The target is an ArsR family transcriptional regulator from the Terrabacteria group.

Target sequence: MDTTTFSALSEPTRLRIVELLLDGSLTVGDIADRLHIRQPQASKHLRTLLESGLVEVQAAANRRHYKLRPEPLQAMDAWLDDYRKMWEGRYDKLDDYLQQLKEREHQQNDNLGGMSSGEQNDV

Starting minibinder sequence: SAEEIIEEFLEFAKKLGLDYEILEAMYKFFKVIMKKNPNSESNKKILKFMEEMLEEIKKLKEKS

Predicted structure:
């Protein structure tokens, strides 16, 4: 999967459309109603999603039904696997970072009254 | 160190041509996918790390 697919999801409305389609196919009218937007706006977003390869359209019962294609979902899962592999030789560094965050949270909770004076990082 | 981790994440993103907006969209999409299939513990850990990295980058941008 290339970055063009992810670029199509950078717009929040298109991400919401993809979320709705995870449960099954919908018409443009269904999508517009659920998002509380006008049909022309939903159609425009769906065209972008079609061009990116994230969704496909099926003609059924004189209506156009939009659904997610399985291939981009499989490609995104493979991308996440590559991201995970990037860290496999570095899990000690990743665990150290996450452990440092946990320690800061615990110290902040234990020192609730004391944290307000010493670590001012604001302007 | 946390700075080494951040630099490695940014180098990974740079190799793929990803900027912050794309990375944020990918993170949000993976969260949506994980709601449908929540039984992958390794994916949750990696997504939590991605979330923390994006949050640190956002803080640096806001401090300008």
């Amino acid at each position: 999967m290339d970055t063009t697919t992810f670029s199509a999801l950078s717009e929040p409305t298109r991400l919401r459309i993809v979320e709705l389609l995870l449960d099954g196919s919908l018409t443009v009218g269904d999508i517009a109603d659920r998002l509380h937007i006008r049909q022309p706006q939903a159609s425009k977003h769906l065209r972008t999603l079609l061009e990116s390869g994230l969704v496909e359209v099926q003609a059924a019962a004189n209506r156009r039904h939009y659904k997610l294609r399985p291939e981009p979902l499989q490609a995104m899962d493979a991308w996440l696997d590559d991201y995970r592999k990037m860290w496999e030789g570095r899990y000690d560094k990743l665990d150290d970072y996450l452990q440092q965050l946990k320690e800061r949270e615990h110290q902040q909770n234990d020192n609730l009254g004391g944290m307000s004076s010493g670590e001012q990082n604001d302007v | 160190s946390a700075e080494e981790i951040i630099e490695e994440f940014l180098e990974f993103a740079k190799k793929l041509g990803l900027d912050y907006e794309i990375l944020e969209a990918m993170y949000k999409f993976f969260k949506v996918i994980m709601k449908k299939n929540p039984n992958s513990e390794s994916n949750k850990k990696i997504l939590k790390f991605m979330e923390e990295m994006l949050e640190e980058i956002k803080k640096l941008k806001e401090k300008s």

All structures and changes in binding described here are computed predictions, and none has been checked by measurement.

Does K63E, near the end of the binder's third helix, reduce binding to the target? Prediction: No, binding holds. The starting design has no reliable pose, and after this charge reversal E63 makes no lasting target contact. The starting design remains the current lead.

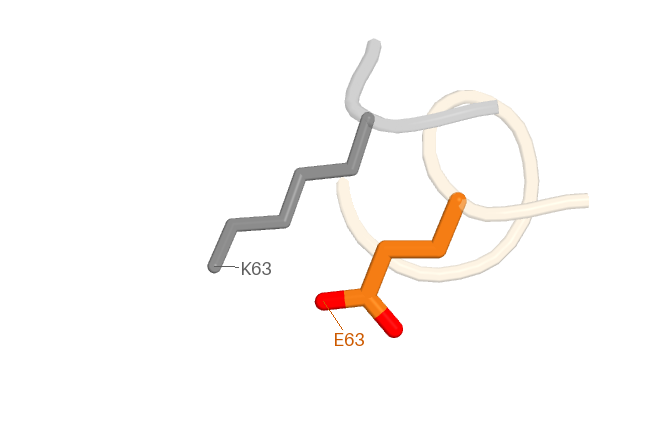
K63E, with the old binder laid onto the new pose and no target residue near enough to draw; close-ups show old side chains gray, new ones orange and target residues blue. In every panel, a dashed line is a polar contact in that particular model; the text goes by what most predictions agree on, which may be fewer bonds.

What does N43Q do to affinity for the target? Prediction: Leaves it about the same. The edit lengthens an amide side chain in helix 3, but neither version has a dependable pose to interpret. It is not kept.

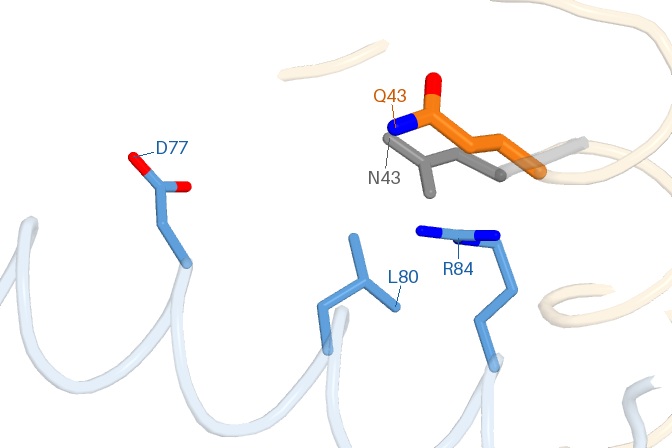
N43Q with target D77, L80 and R84.

M26P: good idea or bad idea for binding? Prediction: Bad idea; binding drops. The pose is uncertain before and after. Proline lacks the backbone NH that helical hydrogen bonding needs, so it may disrupt helix 2.

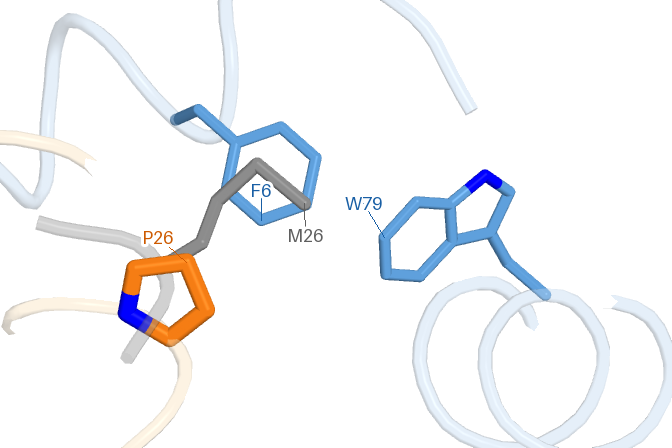
M26P with target F6 and W79.

Does E24K+F49H reduce binding? Prediction: No, it increases it. A credible pose now emerges, with H49 in helix 3 resting against target Y91 and L94, while K24 in helix 2 has no steady partner. Histidine keeps a flat ring but adds polarity, which may suit this site, though neither edit is tested alone. The pair becomes the current lead.

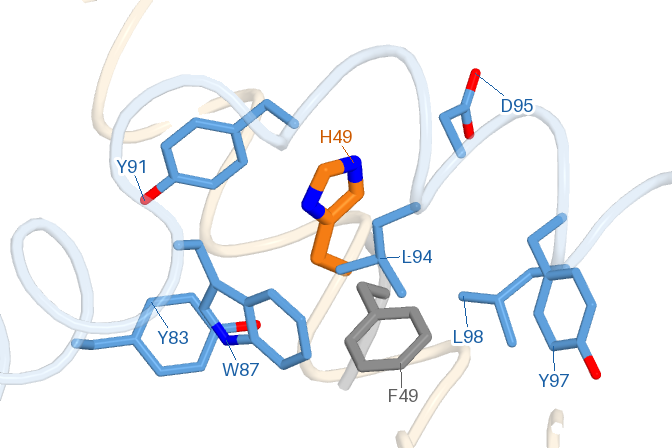
F49H with target Y83, W87, Y91, L94, D95, Y97 and L98.

What does E8G+L18D do to affinity? Prediction: Reduces it. In the current lead, E8 in helix 1 forms a salt bridge with target R90, and L18, in the following loop, lies against target W79. The pose becomes uncertain. Removing a charge pair and putting an acid beside an aromatic ring could each contribute.

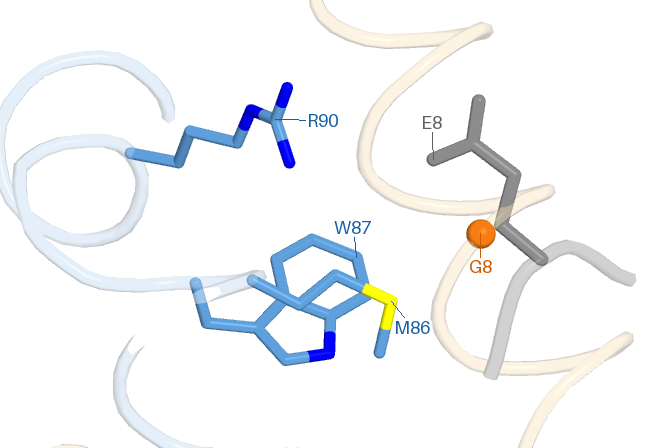
E8G with target M86, W87 and R90.

K36I+K59G: good idea or bad idea for binding? Prediction: Bad idea; binding falls. K36 in helix 2 touches target L22 and pairs with target D23, while K59 in helix 3 pairs with target E105. Neither replacement can form a salt bridge, which may be why no clear pose remains.

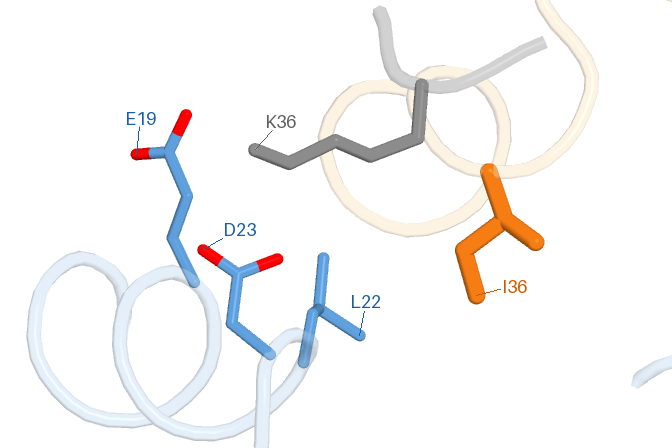
K36I with target E19, L22 and D23.

Does G17L+K28M reduce binding? Prediction: Yes, sharply. G17 in the loop only grazes target T3, and K28 in helix 2 leans on target L15. The variant has no trustworthy pose. The loop may need glycine's backbone freedom, but this round cannot separate the two edits.

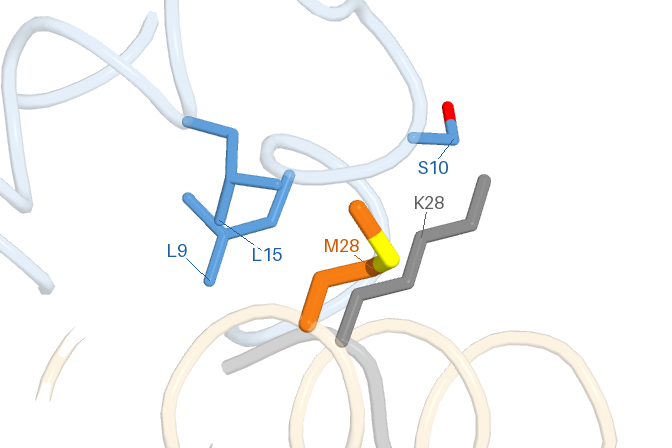
K28M laid onto the earlier design's pose, with target L9, S10 and L15.

What does S42E do to affinity? Prediction: Leaves it about level. S42 in helix 3 hydrogen-bonds to target R84, whereas E42 packs against that arginine and forms a salt bridge. Binder I6 and E52 also reach target L101 and K102. The extra contacts bring no clear benefit, so serine stays.

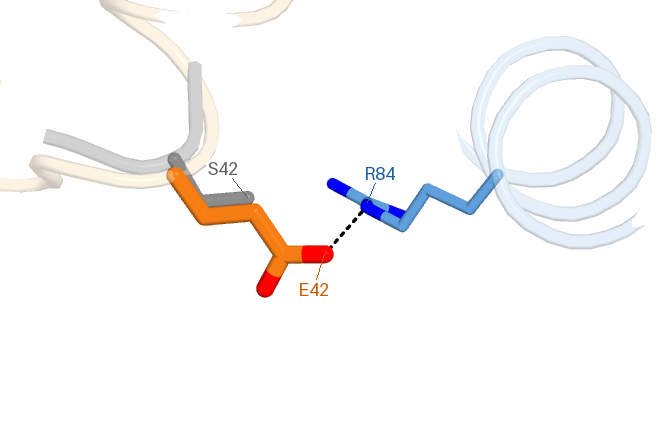
S42E with target R84.

F9I: good idea or bad idea for binding? Prediction: Bad idea; affinity declines. F9 in helix 1 sits against target Y83, and with isoleucine the pose is no longer reliable. A shorter, branched side chain probably cannot replace the ring's broad contact.

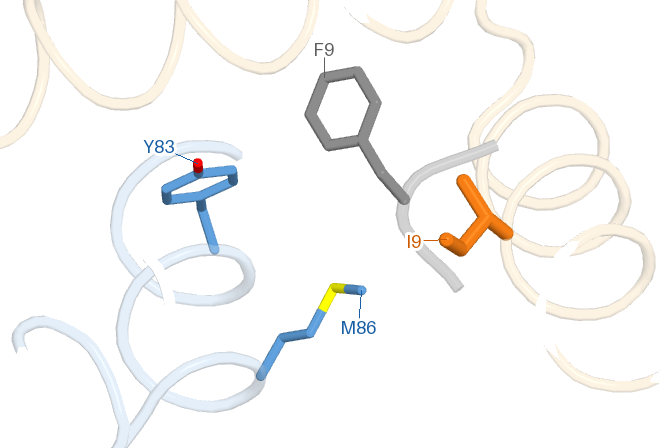
F9I laid onto the earlier design's pose, with target Y83 and M86.

Does L18Y reduce binding? Prediction: No, binding holds. The loop leucine touches target W79, but tyrosine finds no consistent partner. Binder E52 gains a contact with target K102, which might offset the loss. The current lead is unchanged.

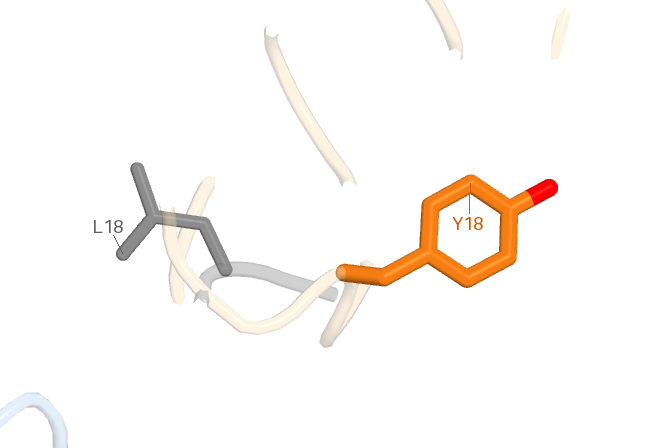
L18Y, with the old binder laid onto the new pose and no target residue near enough to draw.

What does I5L+F9P do to affinity? Prediction: Lowers it. In helix 1, I5 nestles against target W87, L94 and Y97, and F9 meets target Y83. The variant has no well-defined pose. Proline removes the ring and may bend the helix, though leucine's different shape could also matter.

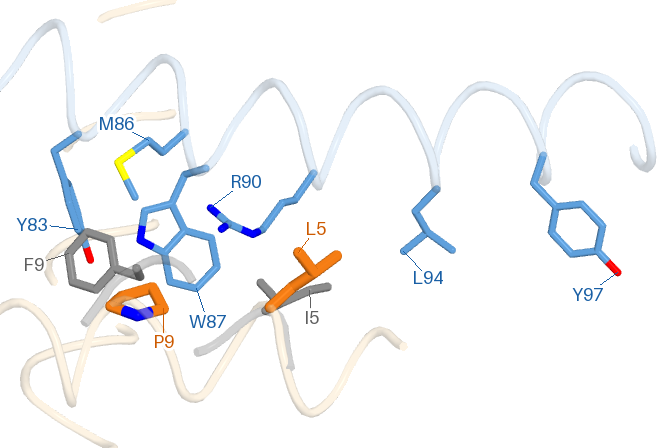
I5L+F9P with target Y83, M86, W87, R90, L94 and Y97.

M26F: good idea or bad idea for binding? Prediction: Good idea; affinity rises greatly. M26 in helix 2 contacts target M1, F6, M76 and W79. Phenylalanine keeps all but M1, and binder I33 now reaches target L22 and M76. A rigid ring plausibly fills this aromatic, nonpolar patch better and, unlike proline, leaves the helix intact. This becomes the current lead.

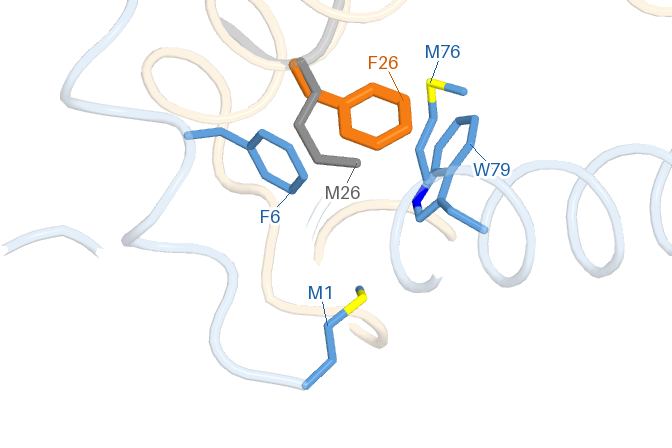
M26F with target M1, F6, M76 and W79.

Does K36R reduce binding? Prediction: Yes, it reduces it. Arginine preserves both the packing against target L22 and the salt bridge with target D23, so the contacts do not explain the drop. Lysine stays.

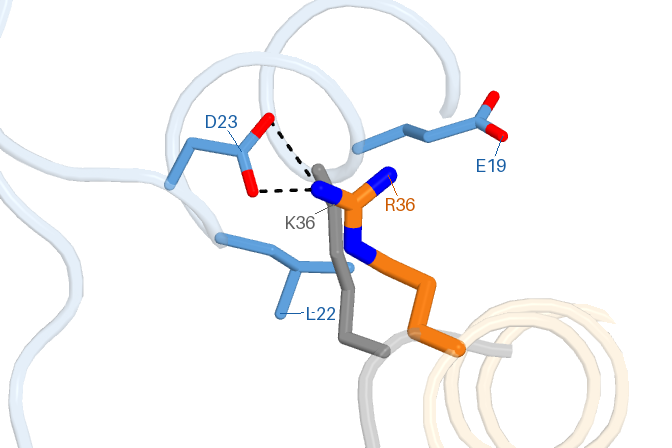
K36R with target E19, L22 and D23.

What does E8L do to affinity? Prediction: Reduces it greatly. E8 touches target M86 and pairs with target R90, while leucine meets only target W87. Binder A2 and M53 also lose contact with target L101 and L94. Since the earlier variant containing E8G also fared worse, the salt bridge probably matters.

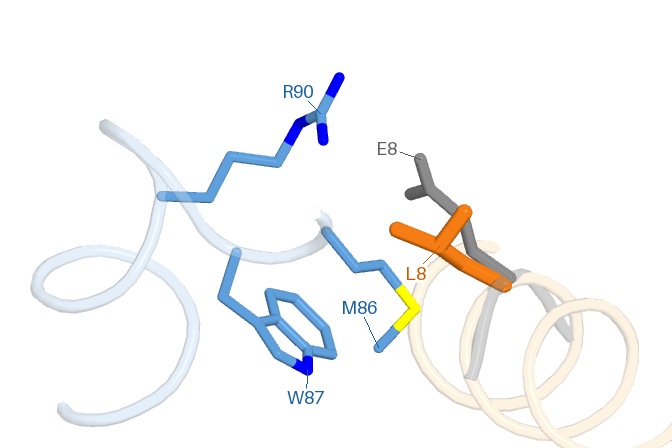
E8L with target M86, W87 and R90.

F30Y+I46Y: good idea or bad idea for binding? Prediction: Bad idea; binding drops steeply. F30 in helix 2 lies against target M76 and L80, and I46 in helix 3 against target L80, Y83 and R84. No convincing pose survives. Added bulk and hydroxyl groups may fit poorly around target L80, but either edit could be responsible.

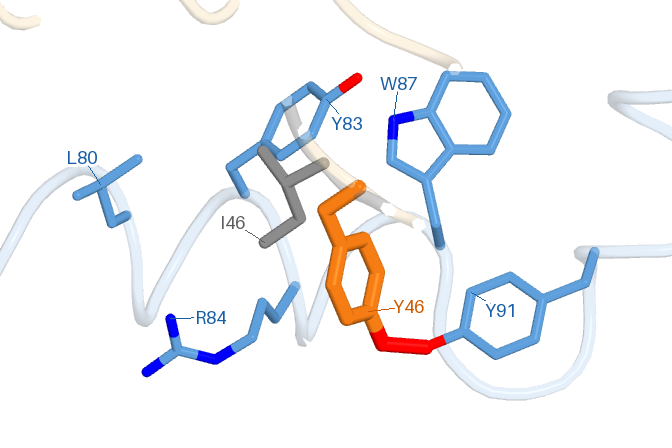
I46Y with target L80, Y83, R84, W87 and Y91.

Does I46L reduce binding? Prediction: Yes, it weakens it. Leucine touches the same target residues, L80, Y83 and R84. Elsewhere, binder I6 and L23 gain packing on target Y97 and W79, while binder M53 leaves target L94. These shifts offer no clear explanation; isoleucine's branching may simply fit better.

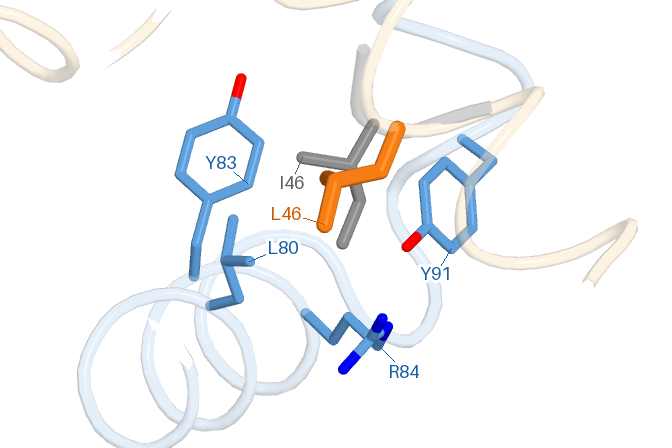
I46L with target L80, Y83, R84 and Y91.

What does L23W+K45M do to affinity? Prediction: Cuts it substantially. L23 in helix 2 just brushes target W79, while K45 in helix 3 lies along target Y91 and pairs with target D92. The pose turns uncertain. Tryptophan may crowd the site and methionine cannot keep the salt bridge, but their effects are not separated.

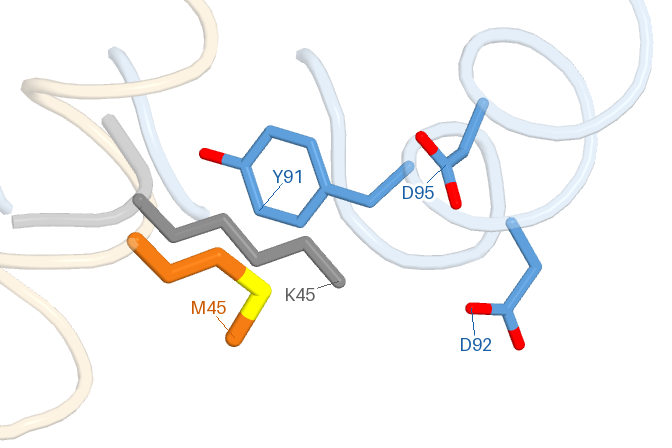
K45M with target Y91, D92 and D95.

L18M: good idea or bad idea for binding? Prediction: Good idea; affinity climbs sharply. Both side chains touch target T3 and W79, but the surroundings shift. Binder L16 gains a backbone hydrogen bond to target T3, binder M53 moves from target L94 to Y83, and binder E52 no longer sits near the like-charged target D95. Flexible, unbranched methionine may let the loop settle in a way that leucine and tyrosine do not. This becomes the current lead.

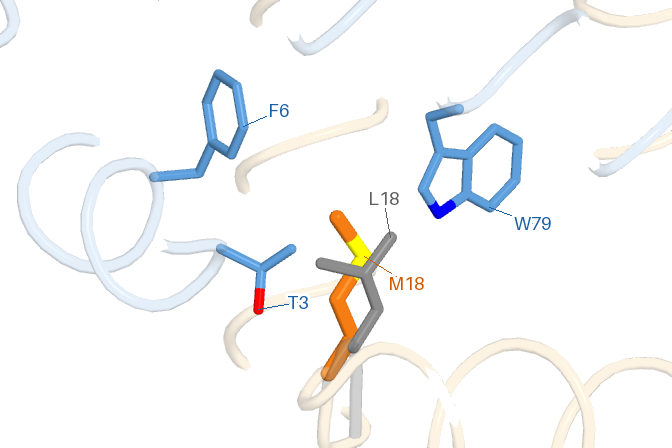
L18M with target T3, F6 and W79.

Does L16K+V32I reduce binding? Prediction: No, it increases it. At the end of helix 1, K16 retains leucine's backbone hydrogen bond to target T3 and contact with target W79, and adds a salt bridge with target D82. In helix 2, V32 touches target L15 and E19, whereas the larger I32 reaches target V18, E19 and L22. Either edit could supply the gain, and both are kept.

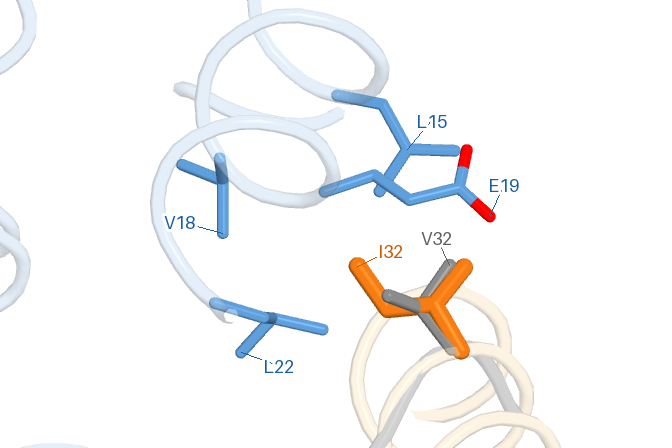
V32I with target L15, V18, E19 and L22.

The best design overall carries L16K+M18 in and beside the loop (the latter from L18M), together with E24K+M26F+V32I+F49H. It is predicted to bind far better than the start, with a confidently modelled interface.

Final sequence: SAEEIIEEFLEFAKKKGMDYEILKAFYKFFKIIMKKNPNSESNKKILKHMEEMLEEIKKLKEKS

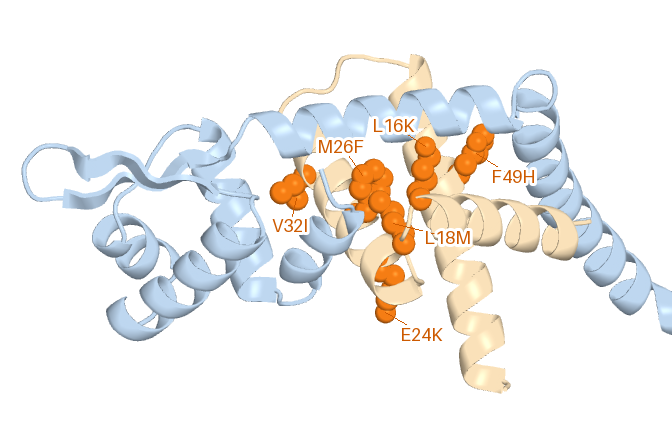
The final complex, with the target pale blue, the binder pale orange and side chains that differ from the start as orange spheres.

For this target, the predictions favor a closely fitted nonpolar core. Binder F26 supplies a ring against target F6, M76 and W79, and flexible M18 meets target T3 and W79. Binder F9 and I46 cover target Y83, where an aromatic ring and isoleucine respectively do better than the alternatives tried. Binder I5, F12, F29, F30, I32 and I33 extend the modelled packing, though none is tested alone.

Around that core, the predictions favor complementary charges and polar groups: binder E8 with target R90, binder K16 with target D82, binder K36 with target D23, and binder K45 with target D92. Binder H49 combines ring packing on target Y91 with a hydrogen bond to target D95. Of the charge pairs, the one made by binder E8 has the most direct support.

The predictions argue against proline within the helices, against trading salt bridges for nonpolar side chains and, more tentatively, against extra bulk at binder positions 17, 23, 30 and 46. Even conservative edits such as K36R and I46L can lower predicted affinity while keeping the same partners.